Mutations in a nanobody against a Hydrogenobaculum cytoplasmic protein

The target was a cytoplasmic protein from an unclassified Hydrogenobaculum, possibly one domain of it.

Target sequence: MDKKRIENIIFKVSEMLSDPSLDMEVCEEGANPPCVKVTYTTENGSKHQKTIDIMEELSDKSDDEIAKFIVFQTEQFMEEIDSVEYSGE

Starting nanobody, numbered sequentially along the chain: QVQLVESGGGLVQAGGSLRLSCAASGFTSDNYQMYWYRQAPGKEREWVAAINVGRGPPRYADSVKGRFTISRDNAKNTVYLQMNSLKPEDTAVYYCNVFVPLNPNSFTDYWGQGTQVTVSA

Backbone model:
Amino acid sequence: MDKKRIENIIFKVSEMLSDPSLDMEVCEEGANPPCVKVTYTTENGSKHQKTIDIMEELSDKSDDEIAKFIVFQTEQFMEEIDSVEYSGE
Amino acid sequence: QVQLVESGGGLVQAGGSLRLSCAASGFTSDNYQMYWYRQAPGKEREWVAAINVGRGPPRYADSVKGRFTISRDNAKNTVYLQMNSLKPEDTAVYYCNVFVPLNPNSFTDYWGQGTQVTVSA
């Protein structure tokens, strides 16, 4: 999967997750598998990062399907972070 | 066997309203996301709205924000799209879509057959 395709997928994700607390970018050149880095900034200013791998098994899916997969993973990540920050202290 | 059945489409004048329904049956997962997409003649299919079974707010494409509302009736396994202030540009076949994650690296995607919405000037 080339970088241009991943950038198109990230664009679709940004349309579905229009959230100012989120930043997404393509992983560095040579990443294997290809991946997306998600940065989530919580209300207290803490930054949390997750790498979402786009495994080869997904390469024959449409860009919309892969985008929905990334949306799902990102929402799970945000919920996990929110649960820890608000249940601590 | 999974089935998605859209209904509620039709012909309406600009400024009018329609409510689409998507009845889902035949799958047992509680962990899925419901989407509405639309496709006008000669154009690519585009995302319209999304609602999660779990938590998080509904999400909308910029072109429909403030006019369309997605909602869910869990008892009926049905998702609705309330479309207000309709414009001729909203004319399209509207598709219901269910996204079901299976495991960390796989998912299944289901589509309905679509319902036509036509908005006359």

All complexes described here were modelled, and every binding outcome is a prediction rather than a measurement.

Under Y35->M/F107->Y, interaction with the target was predicted to be strongly disfavoured. The binder's Y35, in CDR1, had packed against target K68, while F107, in CDR3, lay among target L58, K61, E65 and F69. The variant had no reliable pose, so either the lost ring or the added hydroxyl could have been responsible.

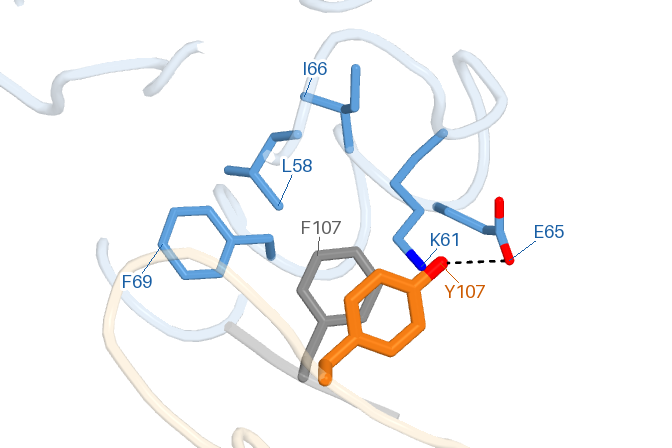
F107->Y beside target L58, K61, E65 and F69, with the old side chain gray, the new one orange and the target blue. The close-ups each come from a single predicted structure, whose polar contacts are dashed; the discussion ignores those that don't recur across predictions.

Applied to the running best, still the starting nanobody, Y35->K/R59->H/F99->T greatly weakened predicted binding. In CDR2, R59 had touched target L17 and paired with E75; in CDR3, F99 had rested on target K68, F69 and F72. No dependable complex emerged. Losing two rings and a salt bridge while placing lysine near target K68 offered several possible causes.

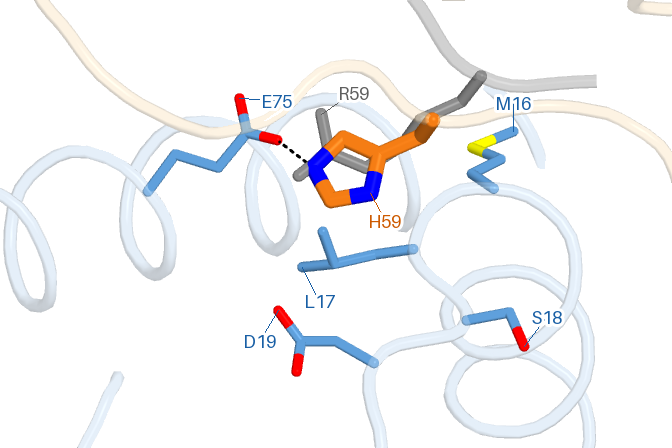
R59->H with target M16, L17, D19 and E75.

The predicted change in binding for N31->W/Y35->W/F107->V was a decrease. The binder's N31, in CDR1, had touched target F72. The new positions could not be modelled confidently, but two bulky tryptophans may have been hard to accommodate, and valine may have fallen short of target L58 and F69.

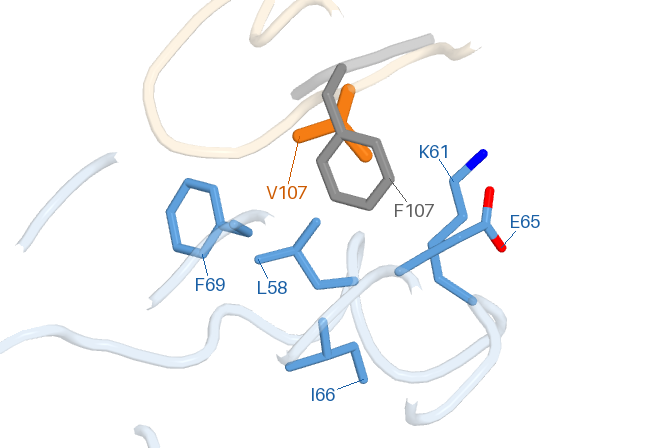
F107->V with target L58, K61, E65 and F69.

The design carrying F99->I/F107->K was predicted to be a much looser binder than the running best. Both phenylalanines had packed on target F69. The binding geometry was unresolved, though removing both rings and introducing a charge plausibly disrupted this greasy patch.

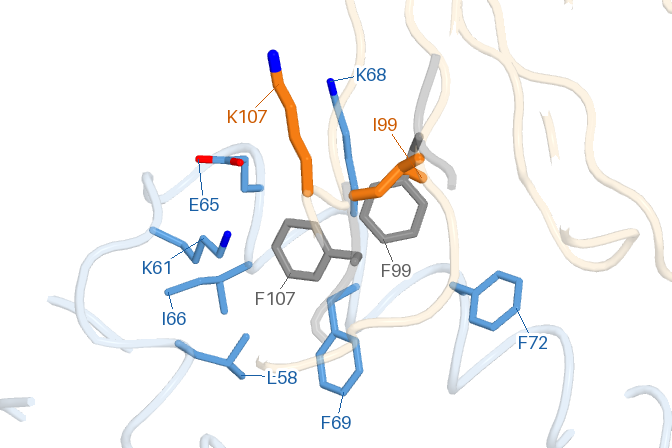
F99->I/F107->K with target L58, K68, F69 and F72.

The Y35->E/P101->R variant was predicted to engage the target far less strongly than the running best did. P101, in CDR3, had lain against target F72. Glutamate could in principle pair with target K68, but no credible pose supported that. Both mutations put charges where rings had provided packing.

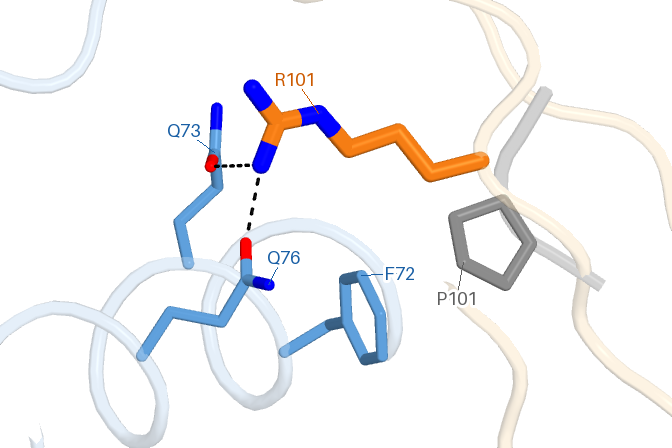
P101->R with target F72, Q73 and Q76.

For Y35->E/F107->Y, predicted affinity fell sharply. The arrangement was again too uncertain to read. As with Y35->M/F107->Y, the binder gave up its ring against target K68 and added a hydroxyl near L58 and F69, so the two effects remained entangled.

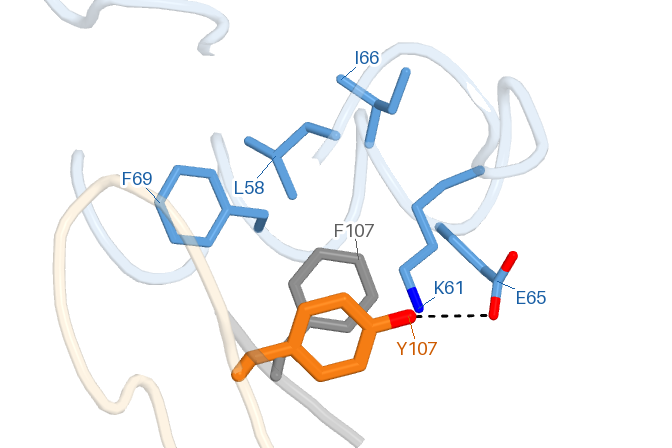
F107->Y with target L58, K61, E65 and F69.

With N105->Y/D109->Y, the modelled interaction was heavily disfavoured. In CDR3, N105 had touched target M55, and D109 had formed a salt bridge with target K68 while sitting close to the like-charged E65. The model settled on no clear pose; two large rings may have fitted poorly in place of small polar groups.

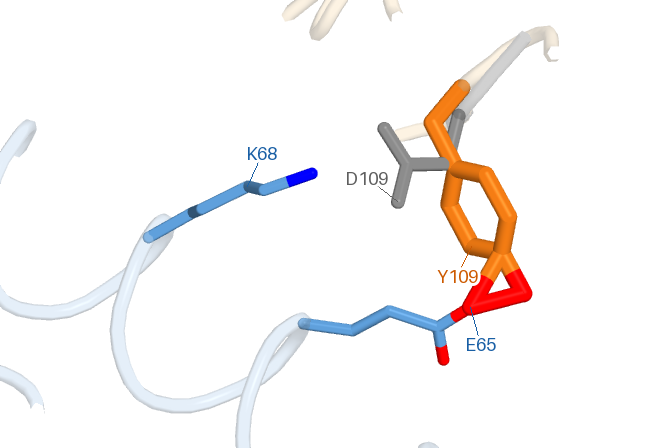
D109->Y with target E65 and K68.

Introducing P101->K/F107->L disfavoured predicted binding. Leucine kept position 107 hydrophobic but lacked the flat ring that had met target L58 and F69, and lysine replaced a rigid proline beside target F72. Without a trustworthy complex, neither could be singled out.

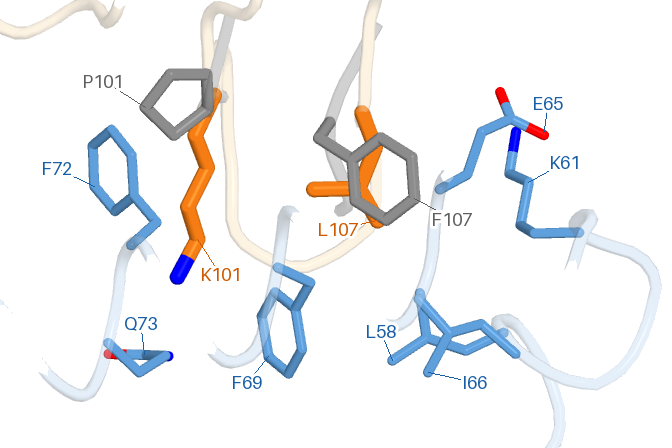
P101->K/F107->L with target L58, F69 and F72.

For Q33->W/S106->G, the computed change in binding was an increase. In CDR1, Q33 had hydrogen-bonded to target E75, whereas tryptophan packed on target F72. In CDR3, S106 had made no consistent contact, and glycine only grazed target F69. Framework Y37 also came to rest against target K68. Extra hydrophobic packing or a more accommodating loop may have helped. This design became the running best.

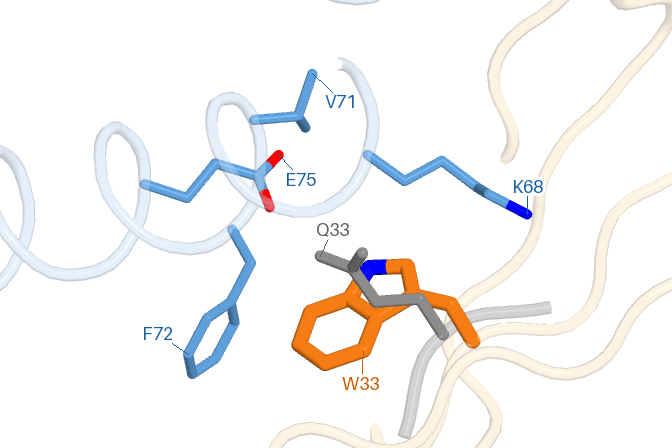
Q33->W with target K68, V71, F72 and E75.

The design with W33->M/P57->R/F99->L was predicted to be a tighter binder than the running best. M33 kept the contact with target F72 and added E75. In CDR2, P57 had contributed no stable contact, but arginine formed salt bridges with target E75 and D82. L99 held target K68 and F69 while releasing F72.

Elsewhere, the binder's Y37 gained a hydrogen bond to target D64, and N52 gained bonds to E75 and E79, although R59 lost one to the backbone of target M16. Better pairing with the acidic helix was a plausible explanation. All three mutations were carried forward.

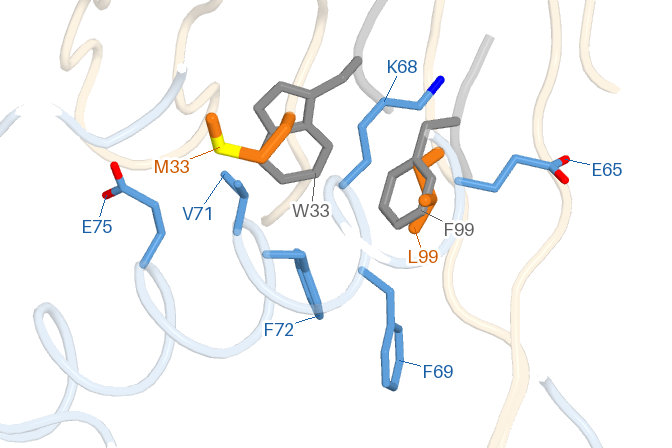
W33->M/F99->L with target K68, F69, F72 and E75.

The R57->F/F107->K variant was expected to engage the target much more weakly than the running best. Phenylalanine could not supply arginine's salt bridges to target E75 and D82, and lysine replaced the ring beside target L58 and F69. No convincing pose resulted, but each new side chain seemed mismatched to its surroundings.

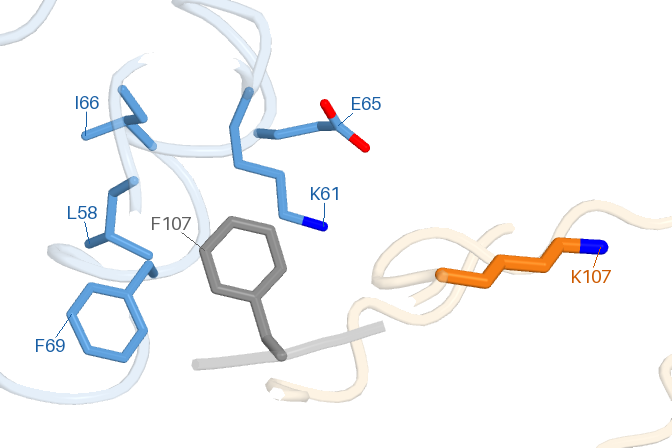
F107->K, laid onto the earlier design's pose, with target L58, K61, E65 and F69.

For Y35->R/D109->G, computed affinity dropped steeply. Both original residues had engaged target K68, one by packing and the other by charge. The variant could not be placed reliably; it probably suffered from losing both partners and bringing a positive charge toward that lysine.

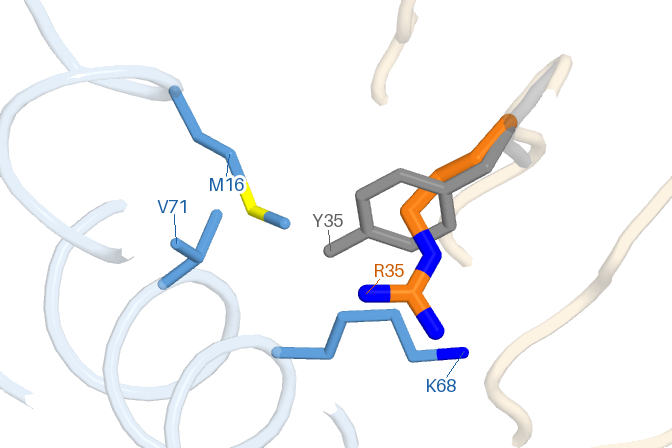
Y35->R, laid onto the earlier design's pose, with target M16, K68 and V71.

Under N52->M/D109->Y, binding was predicted to be strongly disfavoured. In CDR2, methionine packed on target E75 and Q76 in place of asparagine's hydrogen bonds to E75 and E79. Y109 packed on target E65 and K68 and bonded to the E65 backbone, but the K68 salt bridge was gone. The binder's R57 also lost its bridge to target E75, and L99 shifted from target F69 to F72. The new packing apparently did not compensate.

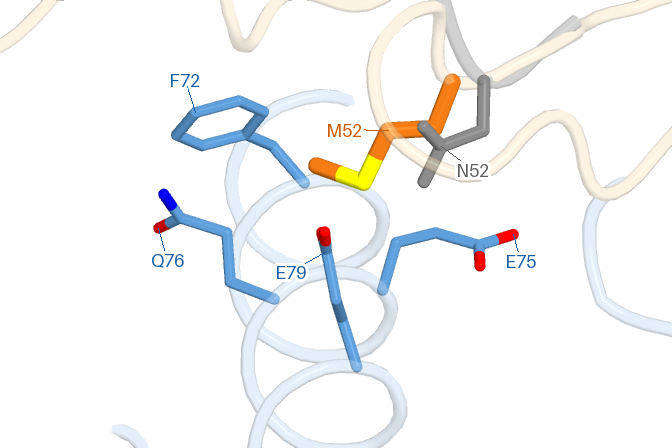
N52->M with target F72, E75, Q76 and E79.

Applied to the running best, N52->V/R55->S was roughly binding-neutral in the prediction. V52 packed on target E75 without asparagine's hydrogen bonds. Also in CDR2, S55 exchanged arginine's salt bridge with target D82 for a backbone hydrogen bond with E79, and framework W47 lost contact with target E15. The lost polar contacts therefore seemed dispensable or replaceable. Neither mutation was kept.

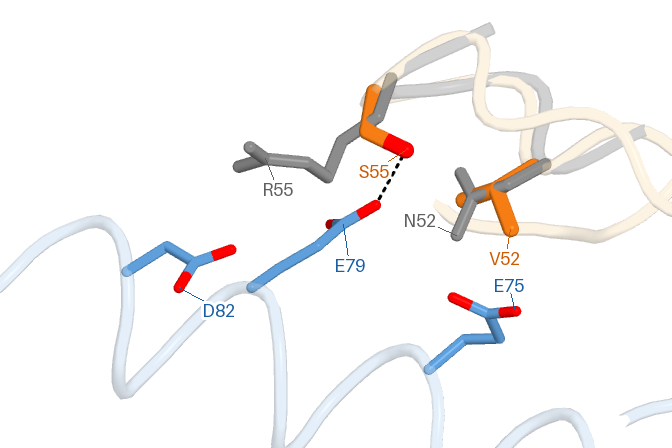
N52->V/R55->S with target E75, E79 and D82.

The modelled change in binding for Y35->G/N52->R/R57->M was a large decrease. R52 formed salt bridges with target E75 and E79 and packed on F72 and Q76. However, G35 scarcely reached target K68, M57 only brushed E75 where arginine had bridged E75 and D82, and the binder's Y37 lost its bond to target D64. These losses may have outweighed the new bridges, or arginine, like methionine, may have been too long for position 52.

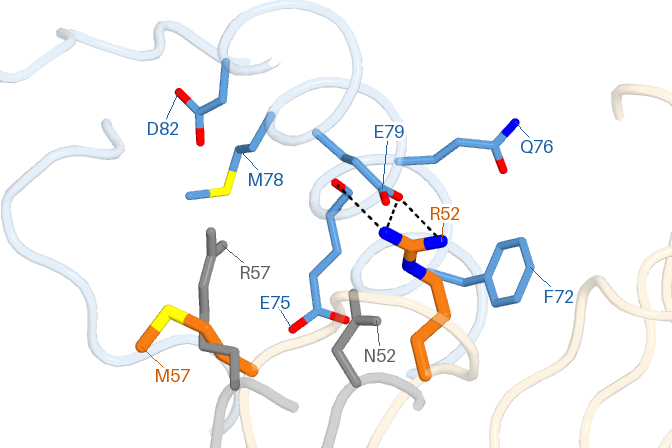
N52->R/R57->M with target F72, E75, E79 and D82.

The R59->S/D109->N design was predicted to bind more tightly than the running best. R59 had touched target L17 and bridged D19 and E75; serine instead packed on target M16 and hydrogen-bonded to its backbone. N109 hydrogen-bonded to both target E65 and K68, giving up a salt bridge but plausibly relieving repulsion from E65.

The binder's Y35 also reached target M16, and Y37 bonded to K68. Its R55 took over the bridge to target E75 from R57, while N52 and R55 lost contacts with target E79. Both mutations were carried forward, their separate contributions unknown.

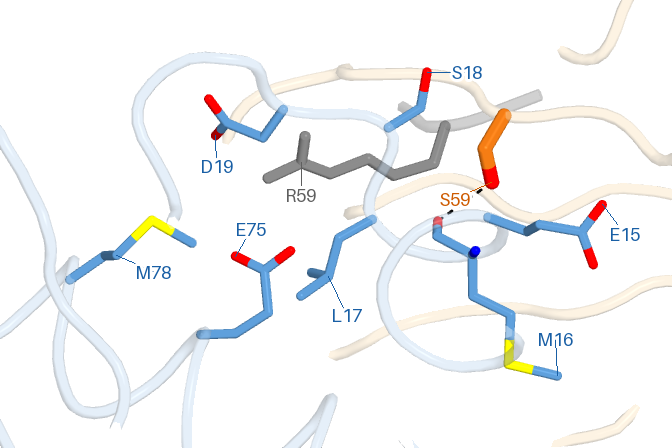
R59->S with target M16, L17, D19 and E75.

The S59->R/P101->L/P104->S variant engaged the target far less strongly in the model than the running best did. R59 regained its bridges to target D19 and E75 and moved from M16 to L17. L101 added target F69 to its F72 contact, and S104, replacing a CDR3 proline with no lasting contact, made a backbone hydrogen bond with target Q73. Meanwhile, the binder's Y35 left target M16, Y37 lost its bond to K68, and N52 lost its bond to E75. The contacts alone did not explain so large a drop; removing two prolines may have loosened the loop.

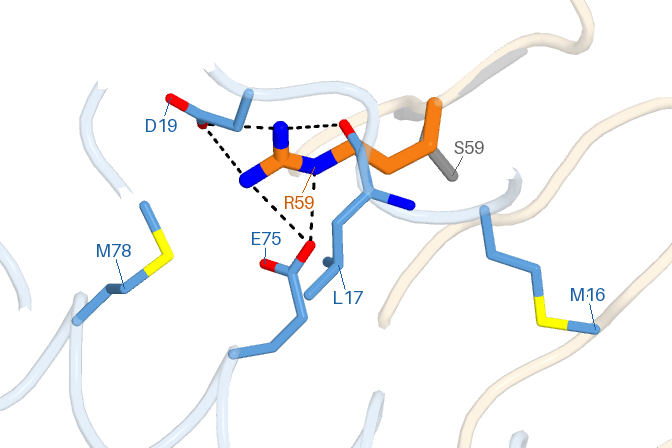
S59->R, with the old binder laid onto the new pose, beside target M16, L17, D19 and E75.

The best design overall carried Q33->M/P57->R/R59->S/F99->L/S106->G/D109->N relative to the start. It was predicted to bind far better, with a confidently modelled interface.

Final sequence: QVQLVESGGGLVQAGGSLRLSCAASGFTSDNYMMYWYRQAPGKEREWVAAINVGRGRPSYADSVKGRFTISRDNAKNTVYLQMNSLKPEDTAVYYCNVLVPLNPNGFTNYWGQGTQVTVSA

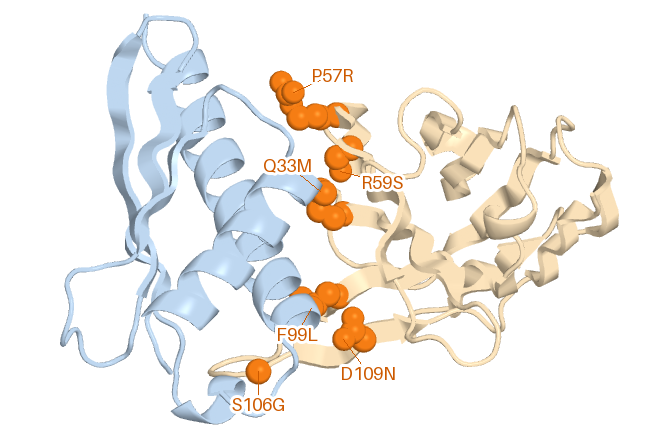
The whole final complex, with the target pale blue, the binder pale orange and side chains differing from the start as orange spheres.

The predictions favoured a binder that covered the hydrophobic faces of the target's helices and offered polar partners to the charges around them. Packing came from the binder's Y35 on target M16 and K68, F107 on L58 and F69, L99 on K68 and F69, P101 on F72, M33 on V71 and E75, and W47 on E15 and M16. Target K68 accepted close company from several sides, including hydrogen bonds with the binder's Y37, N97 and N109, the last a small neutral amide that also suited target E65. In CDR2, the favoured arrangement had a compact residue at 52 beside target E75, a serine at 59 against M16, and arginines near acids, with R55 ending on target E75 and R57 on D19.

The predictions argued against replacing the binder's Y35, F107 or P101, placing long side chains at 52, or using tyrosine or glycine at 109. Added salt bridges did not guarantee a predicted gain. Because every design combined mutations, these preferences remained inferences from recurring patterns.